A minibinder against a Seleniivibrio methyltransferase

The surface covered by the binder was a patch of short helices and loops, with exposed leucines, an isoleucine and prolines, accessible backbone groups, and charged side chains around the edge. It belongs to the methylated-DNA--[protein]-cysteine S-methyltransferase of Seleniivibrio.

Target sequence: MQFWDSVRCSAGYDLFITFDEDRVYDIASSRPDTLAKKPLAERFLYMAEYLKDCSKQPMLIEALDDLDFSWTTPFSLSVYRALALIPFGVTVTYGELAQLAGHPDAFRAVGTAMSKNRFLIIVPCHRVLAAGGKIGGFSSGLDMKRALLKAEGHNEF

Starting binder, 64 residues: DLQLAIFLYLKGRANGMSIEEIYEKFRKLTGDEDITPEEFEEKAKEYIEKNPVLKRLYEAYEKQ

Predicted starting complex, target first:
Amino acid sequence: MQFWDSVRCSAGYDLFITFDEDRVYDIASSRPDTLAKKPLAERFLYMAEYLKDCSKQPMLIEALDDLDFSWTTPFSLSVYRALALIPFGVTVTYGELAQLAGHPDAFRAVGTAMSKNRFLIIVPCHRVLAAGGKIGGFSSGLDMKRALLKAEGHNEF
Amino acid sequence: DLQLAIFLYLKGRANGMSIEEIYEKFRKLTGDEDITPEEFEEKAKEYIEKNPVLKRLYEAYEKQ
Repeated sequence: MQFWDSVRCSAGYDLFITFDEDRVYDIASSRPDTLAKKPLAERFLYMAEYLKDCSKQPMLIEALDDLDFSWTTPFSLSVYRALALIPFGVTVTYGELAQLAGHPDAFRAVGTAMSKNRFLIIVPCHRVLAAGGKIGGFSSGLDMKRALLKAEGHNEF
Repeated sequence: DLQLAIFLYLKGRANGMSIEEIYEKFRKLTGDEDITPEEFEEKAKEYIEKNPVLKRLYEAYEKQ
């Protein structure tokens, strides 16, 4: 049975974590309507601490075991692993992400996979920009993307 | 899996893990037993050096 808890990130947004005793299933900007609230399990508190302030050391190695990627294809998993390589304060373009994912000619499919990301911030789709330094899209809205990028030292958006 | 190797190497170093700890996690996930931790590190470094995007990410991790 899944539950939700929330944490407020340094960019000023509430993030809603869906979990059970085994996995984290979703980290989203909107509250789950159909689930009961329960304090986040102790084993996942390291994720909540990272979500509060993602300037800390990257911790996605533990997340390989704790995030539920069972819904992904091999292609989309390669995109999420490539996203997770992008450190705090760094951005890449869609084309660079496609190269990192091992699919340099598939930038449209990479964008589609990125739009389906279930793990805000931990899989940092906000760090991907369109060509020419343009902000590009974001599934949780551009105001949130700008706020996340500003918190990482990018004030030009 | 080369992408997994690069992921574990960059993230493990950023987390302060030894190369032995990083390689052990890679070995458990892939079943690859044919190389040493030192060979694993050398291959990862060579691939990162040849890839400008990866090199930029590596350098960013080194500054953090």

The binder met this surface mainly through its first and fourth helices. Each candidate was made from the baseline, the best design up to that point, and compared with it. All structures and outcomes here reflect a model's prediction of the interface, and none was measured in a laboratory.

The first candidate carried R56H. Arg56, in the binder's fourth helix, had formed a salt bridge with target Glu96 and a hydrogen bond to the backbone of target Thr91. Predicted affinity fell sharply. His56 held no steady contact, and binder Leu57 lost target Pro87. Histidine is shorter and mostly neutral, so it probably could supply neither the reach nor the charge of arginine.

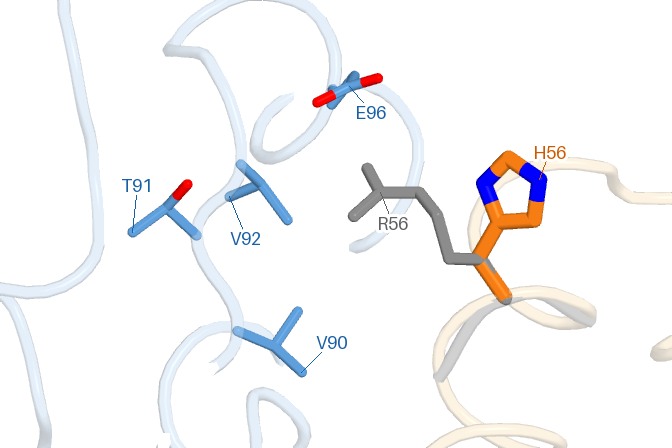
R56H beside target Thr91 and Glu96, with the old side chain gray, the new one orange and target residues blue. Each close-up shows one of several predicted models, with close polar atoms joined by dashes; some don't hold up in repeat predictions, and the text doesn't count them.

A5M replaced a first-helix alanine that had no lasting contact with the target. This candidate outperformed the baseline in silico and took its place. Met5 made no steady contact either, but binder Gln3 gained packing against target Arg81, and binder Asn15 gained hydrogen bonds to the backbone of target Met59 and Ile61. The benefit may have been indirect, through the seating of the helix.

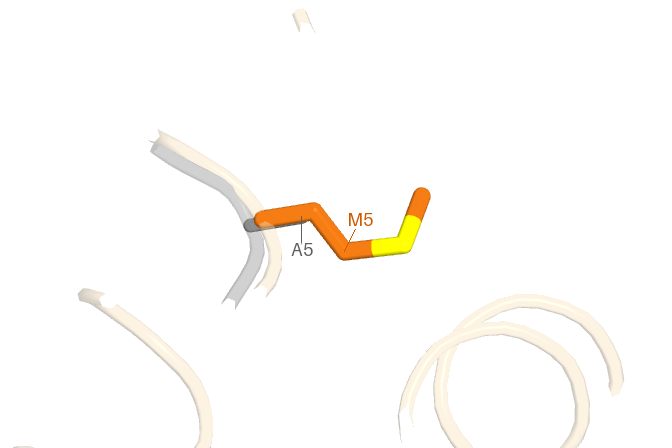
A5M, with no target residue near enough to be drawn.

Y61F removed the hydroxyl from a fourth-helix tyrosine that lay against target Leu85 and Pro87 and hydrogen-bonded to the Leu85 backbone. It scored below the baseline. Phe61 kept the packing but could not make the bond, which suggests that the hydroxyl mattered as well as the ring.

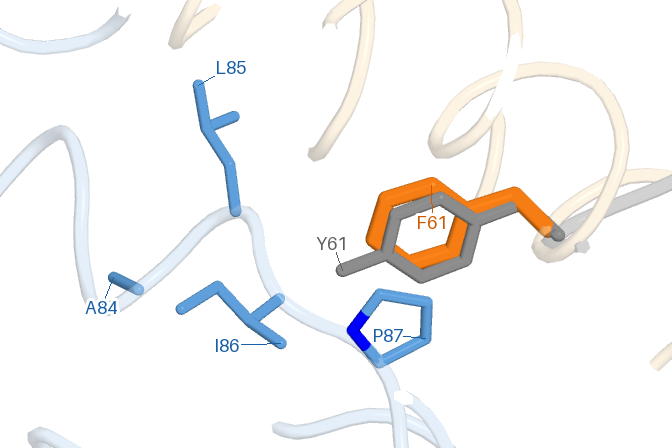
Y61F with target Ala84, Leu85, Ile86 and Pro87.

K11L and G12Y came together in the first helix. Lys11 had rested on target Ile61 and hydrogen-bonded to the backbone of target Ala84, while Gly12 only grazed Ile61. The pair underperformed badly in silico. Leu11 merely brushed target Met59, Ile61 and Ala84, and Tyr12 found no steady partner. Looser packing or the added bulk could have been responsible, and this candidate could not separate them.

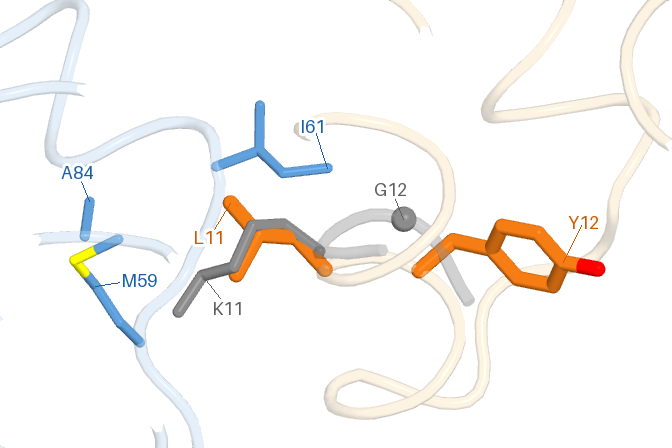
K11L and G12Y with target Met59, Ile61 and Ala84.

In L54M, the replaced residue was a fourth-helix leucine in contact with target Leu100. Predicted affinity fell. Met54 reached target Leu85 as well as Leu100, while binder Gln3 lost its packing against target Arg81. The extra reach brought no advantage, perhaps because the less flexible leucine already fitted well.

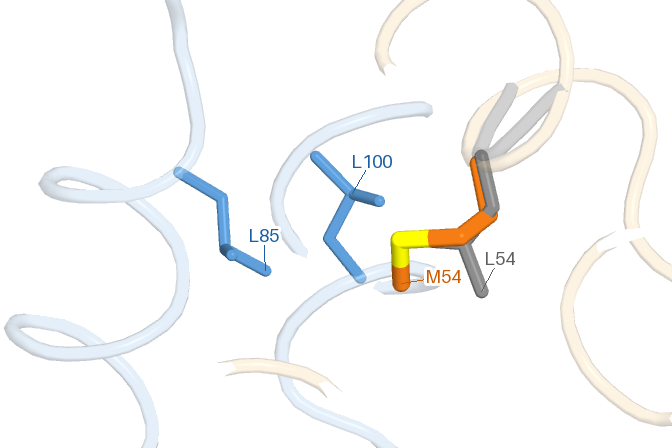
L54M with target Leu85 and Leu100.

G12I changed only the binder glycine that skimmed target Ile61. The candidate scored far below the baseline. Ile12 still hardly met Ile61, binder Leu10 lost target Leu85, and binder Asn15 lost its bond to the Met59 backbone of the target. Both candidates with a large residue at position 12 had now fared poorly, so bulk there probably disturbed how the helix sat.

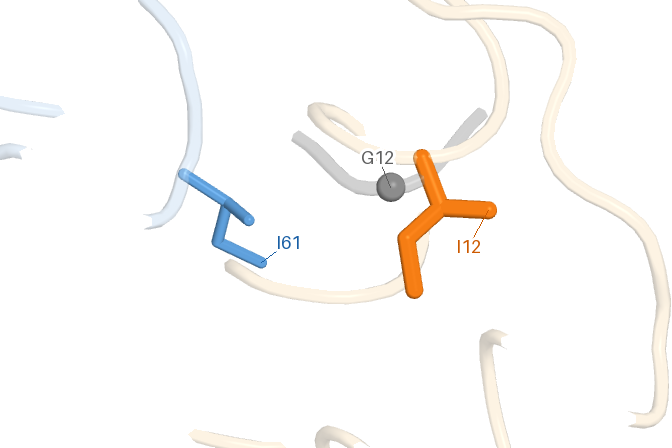
G12I with target Ile61.

The next candidate combined L10W and N51H. Leu10, in the first helix, had leaned on target Leu85, and the loop residue Asn51 had no stable contact. It underperformed in silico. Trp10 still met Leu85 and His51 remained unengaged, but binder Gln3 traded bonding to the backbone of target Ser78 for that of Leu100 and Ala101, and binder Lys11 lost target Ile61. The large ring may have shifted the helix, although neither replacement was tested alone.

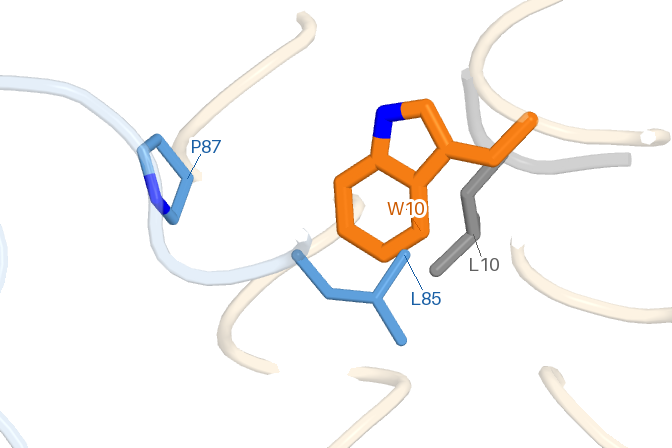
L10W with target Leu85 and Pro87.

V53K put a lysine in place of a fourth-helix valine that sat against target Glu96 and Leu100. Predicted affinity dropped steeply. The binder adopted a different pose, with Lys53 against target Ile61 and Arg81 and in a salt bridge with target Asp65. A long, charged side chain apparently did not suit the valine's site, and the new salt bridge did not make up for the move.

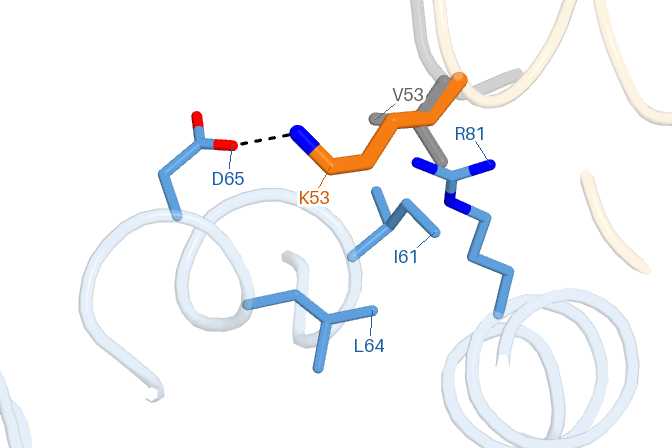
V53K with target Ile61, Leu64, Asp65 and Arg81, the old binder overlaid on the new pose.

K25E reversed the charge of a second-helix lysine that touched target Ile61. This scored well below the baseline, by a wide margin. Glu25 lay close to target Glu62, and binder Gln3 and Asn15 both lost contacts. Repulsion from this acidic edge of the target was the likely cause.

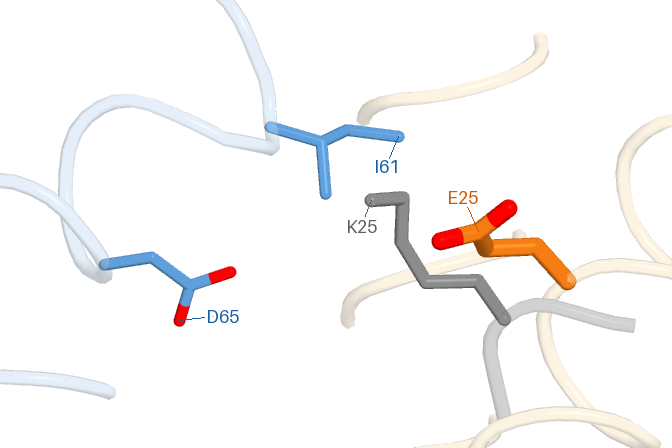
K25E with target Ile61 and Asp65.

F7L and L57K altered both main helices at once. Binder Phe7 had contacted target Leu64 and Leu85, and binder Leu57 had nestled among target Leu85, Pro87 and Leu100. The candidate underperformed heavily in silico. The binder could not be placed reliably, so no new contacts could be read. Burying a charge among hydrophobic residues is costly, which made Lys57 a plausible but unproven cause.

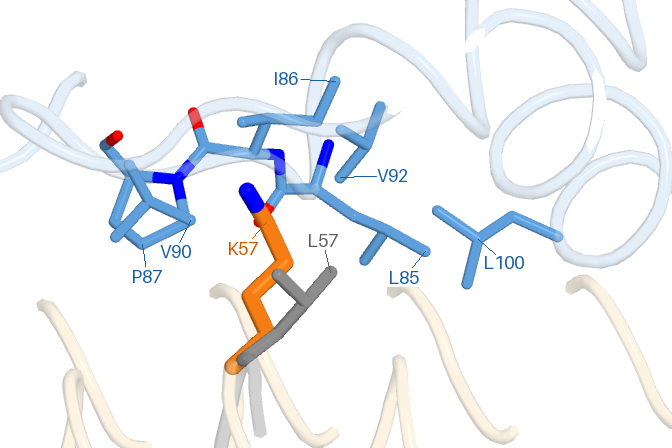
L57K with target Leu85, Pro87, Val90, Val92 and Leu100, the variant overlaid on the earlier design's pose.

N51Q and L54N changed the binder's unengaged loop asparagine and the leucine that met target Leu100. Predicted affinity declined. Gln51 came only lightly against target Gln99, Asn54 scarcely reached Leu100, and binder Leu57 lost target Pro87. A short polar residue probably covered Leu100 poorly, though Gln51 may have contributed.

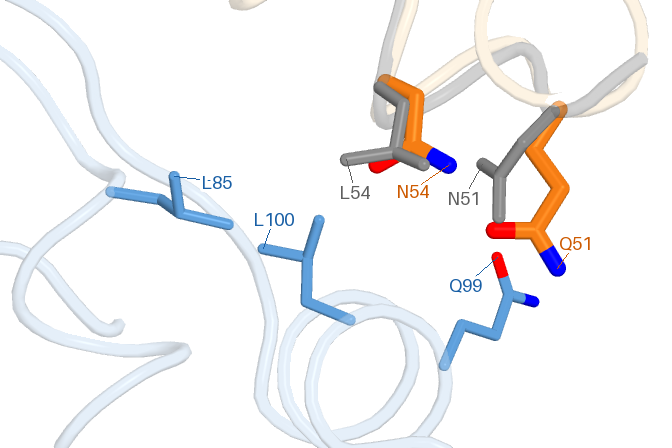
L54N and N51Q with target Leu85, Gln99 and Leu100.

K11I replaced the binder lysine that lay on target Ile61 and bonded to the backbone of target Ala84. It scored about level with the baseline, which was retained. Ile11 kept the Ile61 contact without the hydrogen bond, while binder Phe7 gained target Met59 and binder Lys25 paired with target Asp65. The bond thus seemed dispensable when the side chain still packed well.

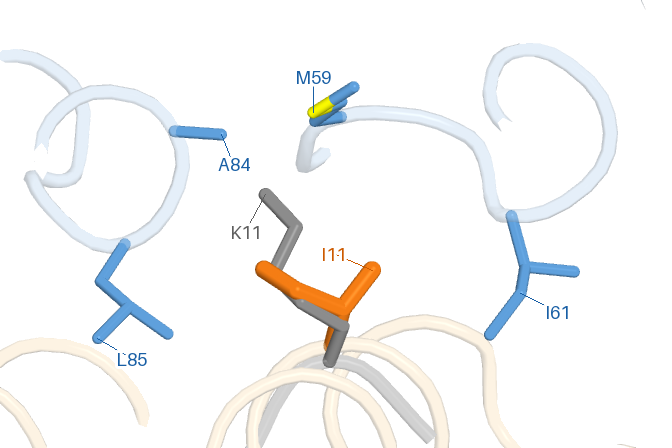
K11I with target Met59, Ile61, Ala84 and Leu85.

M17I concerned a binder loop methionine that also rested against target Ile61. The candidate underperformed in silico. Ile17 made only glancing contact, and binder Lys11 and Asn15 lost their interactions with Ile61 too. The shorter, branched side chain probably lacked the reach to help enclose that residue.

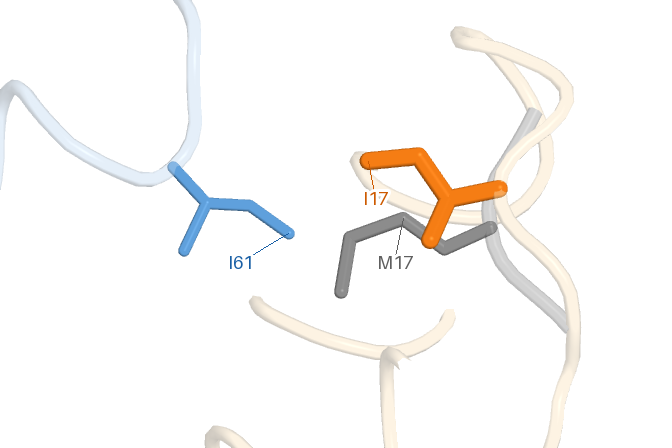
M17I with target Ile61.

F7L was then paired with L29D. Binder Phe7 had lain against target Leu64 and Leu85, whereas Leu29, in the second helix, had no steady contact. Predicted affinity rose, and this candidate became the baseline. Leu7 kept both contacts and added target Arg81 and Ala84, binder Lys11 gained target Met59, and binder Lys25 formed a salt bridge with target Asp65. Binder Leu10 lost target Leu85, and Asp29 sat near the like charge of Asp65. A better fit of leucine is plausible, but neither replacement could be credited alone. Its tolerance here did strengthen the suspicion against Lys57 in the earlier pair.

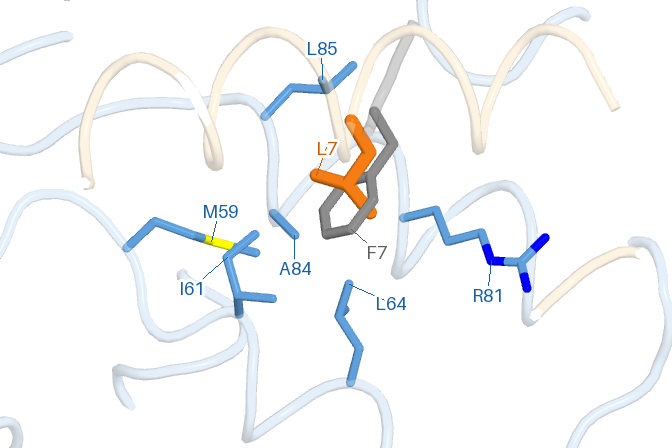
F7L with target Met59, Ile61, Leu64, Arg81, Ala84 and Leu85.

K11A shortened the binder lysine, which now touched target Met59 and Ile61 and still bonded to the Ala84 backbone. It scored far below the new baseline. Ala11 retained contact with Met59 and Ile61 but lost the bond. Since isoleucine had given up that bond without penalty in the previous baseline, the loss of side-chain volume probably mattered as well.

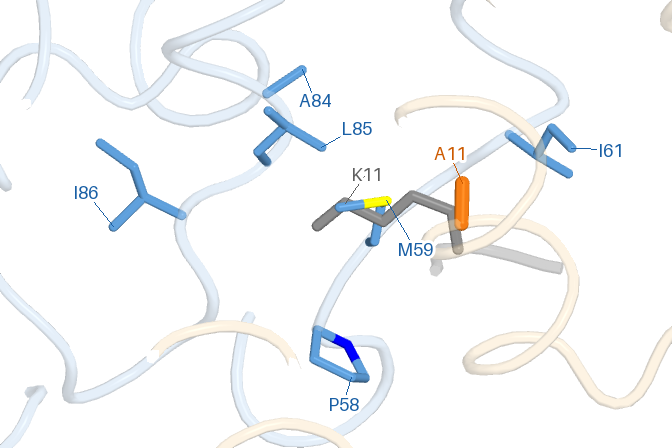
K11A with target Pro58, Met59, Ile61, Ala84 and Leu85.

T30E replaced a second-helix threonine with no persistent target contact. Predicted affinity fell a long way. Glu30 made no steady contact either, but the salt bridge between binder Lys25 and target Asp65 disappeared. Another acid beside binder Asp29 may have unsettled this region, although the contacts hardly explained so large a drop.

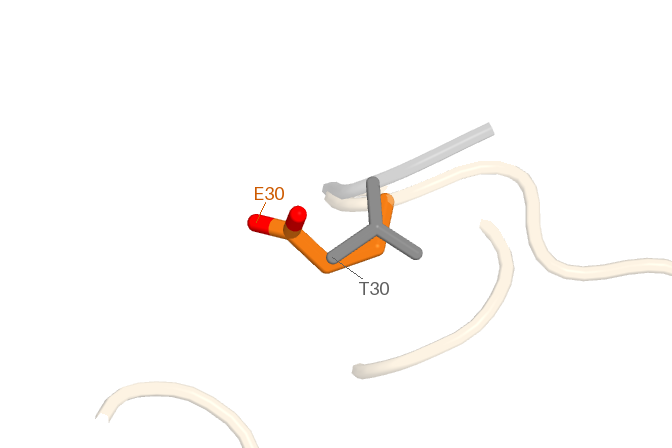
T30E, the old binder overlaid on the new pose, with no target residue near enough to be drawn.

Q3G removed a first-helix side chain that had hydrogen-bonded to the backbone of target Ser78 and Leu100 and lain against target Ser78 and Arg81. The candidate underperformed severely in silico. Gly3 kept none of these contacts. The loss of this polar anchor was the likely reason, perhaps compounded by glycine's tendency to loosen helices.

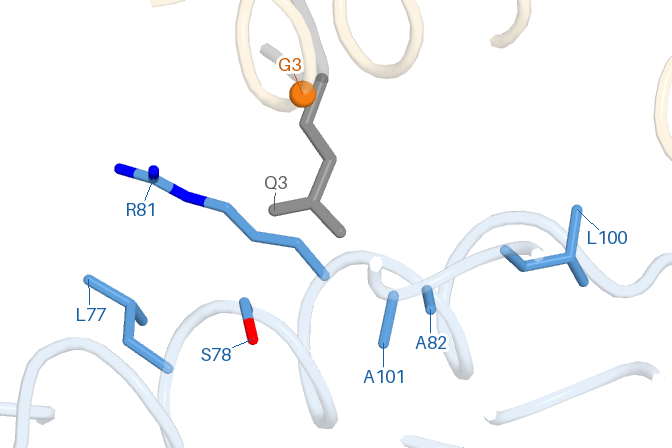
Q3G with target Ser78, Arg81, Leu100 and Ala101.

The best design overall carried A5M, F7L and L29D. It scored above the starting binder, and its interface was predicted with confidence.

Final sequence: DLQLMILLYLKGRANGMSIEEIYEKFRKDTGDEDITPEEFEEKAKEYIEKNPVLKRLYEAYEKQ

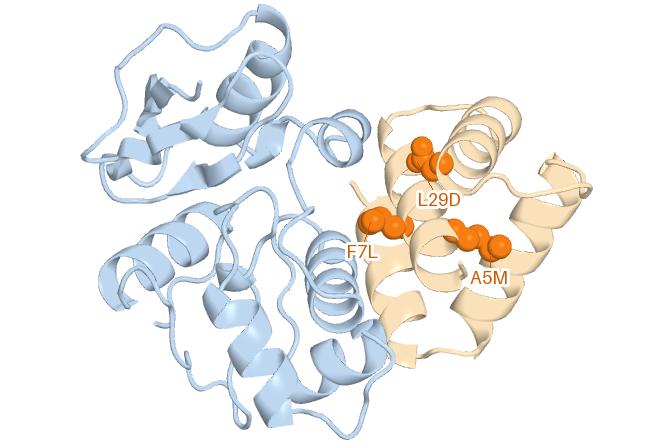
The final complex, with the target pale blue, the binder pale orange and the side chains that differ from the start as orange spheres.

The predictions favored a hydrophobic center on the binder, with Leu7 against target Leu64, Ala84 and Leu85, and Val53, Leu54 and Leu57 around target Leu100. Target Ile61 was best covered by binder Met17 together with lysine or isoleucine at position 11. Around this center, they favored polar side chains able to reach specific partners: binder Gln3 to the target backbone at Ser78 and Leu100, Tyr61 to the backbone at Leu85, Arg56 to Thr91 and Glu96, and Lys25 to Asp65. Met5 was favored without any steady target contact.

The predictions disfavored bulk at binder position 12, lysine at 53 and probably 57, and glutamate at 25 or 30, although Asp29 was accepted alongside Leu7. They also disfavored trimming the side chains at positions 3, 11, 56 and 61 to glycine, alanine, histidine and phenylalanine, respectively.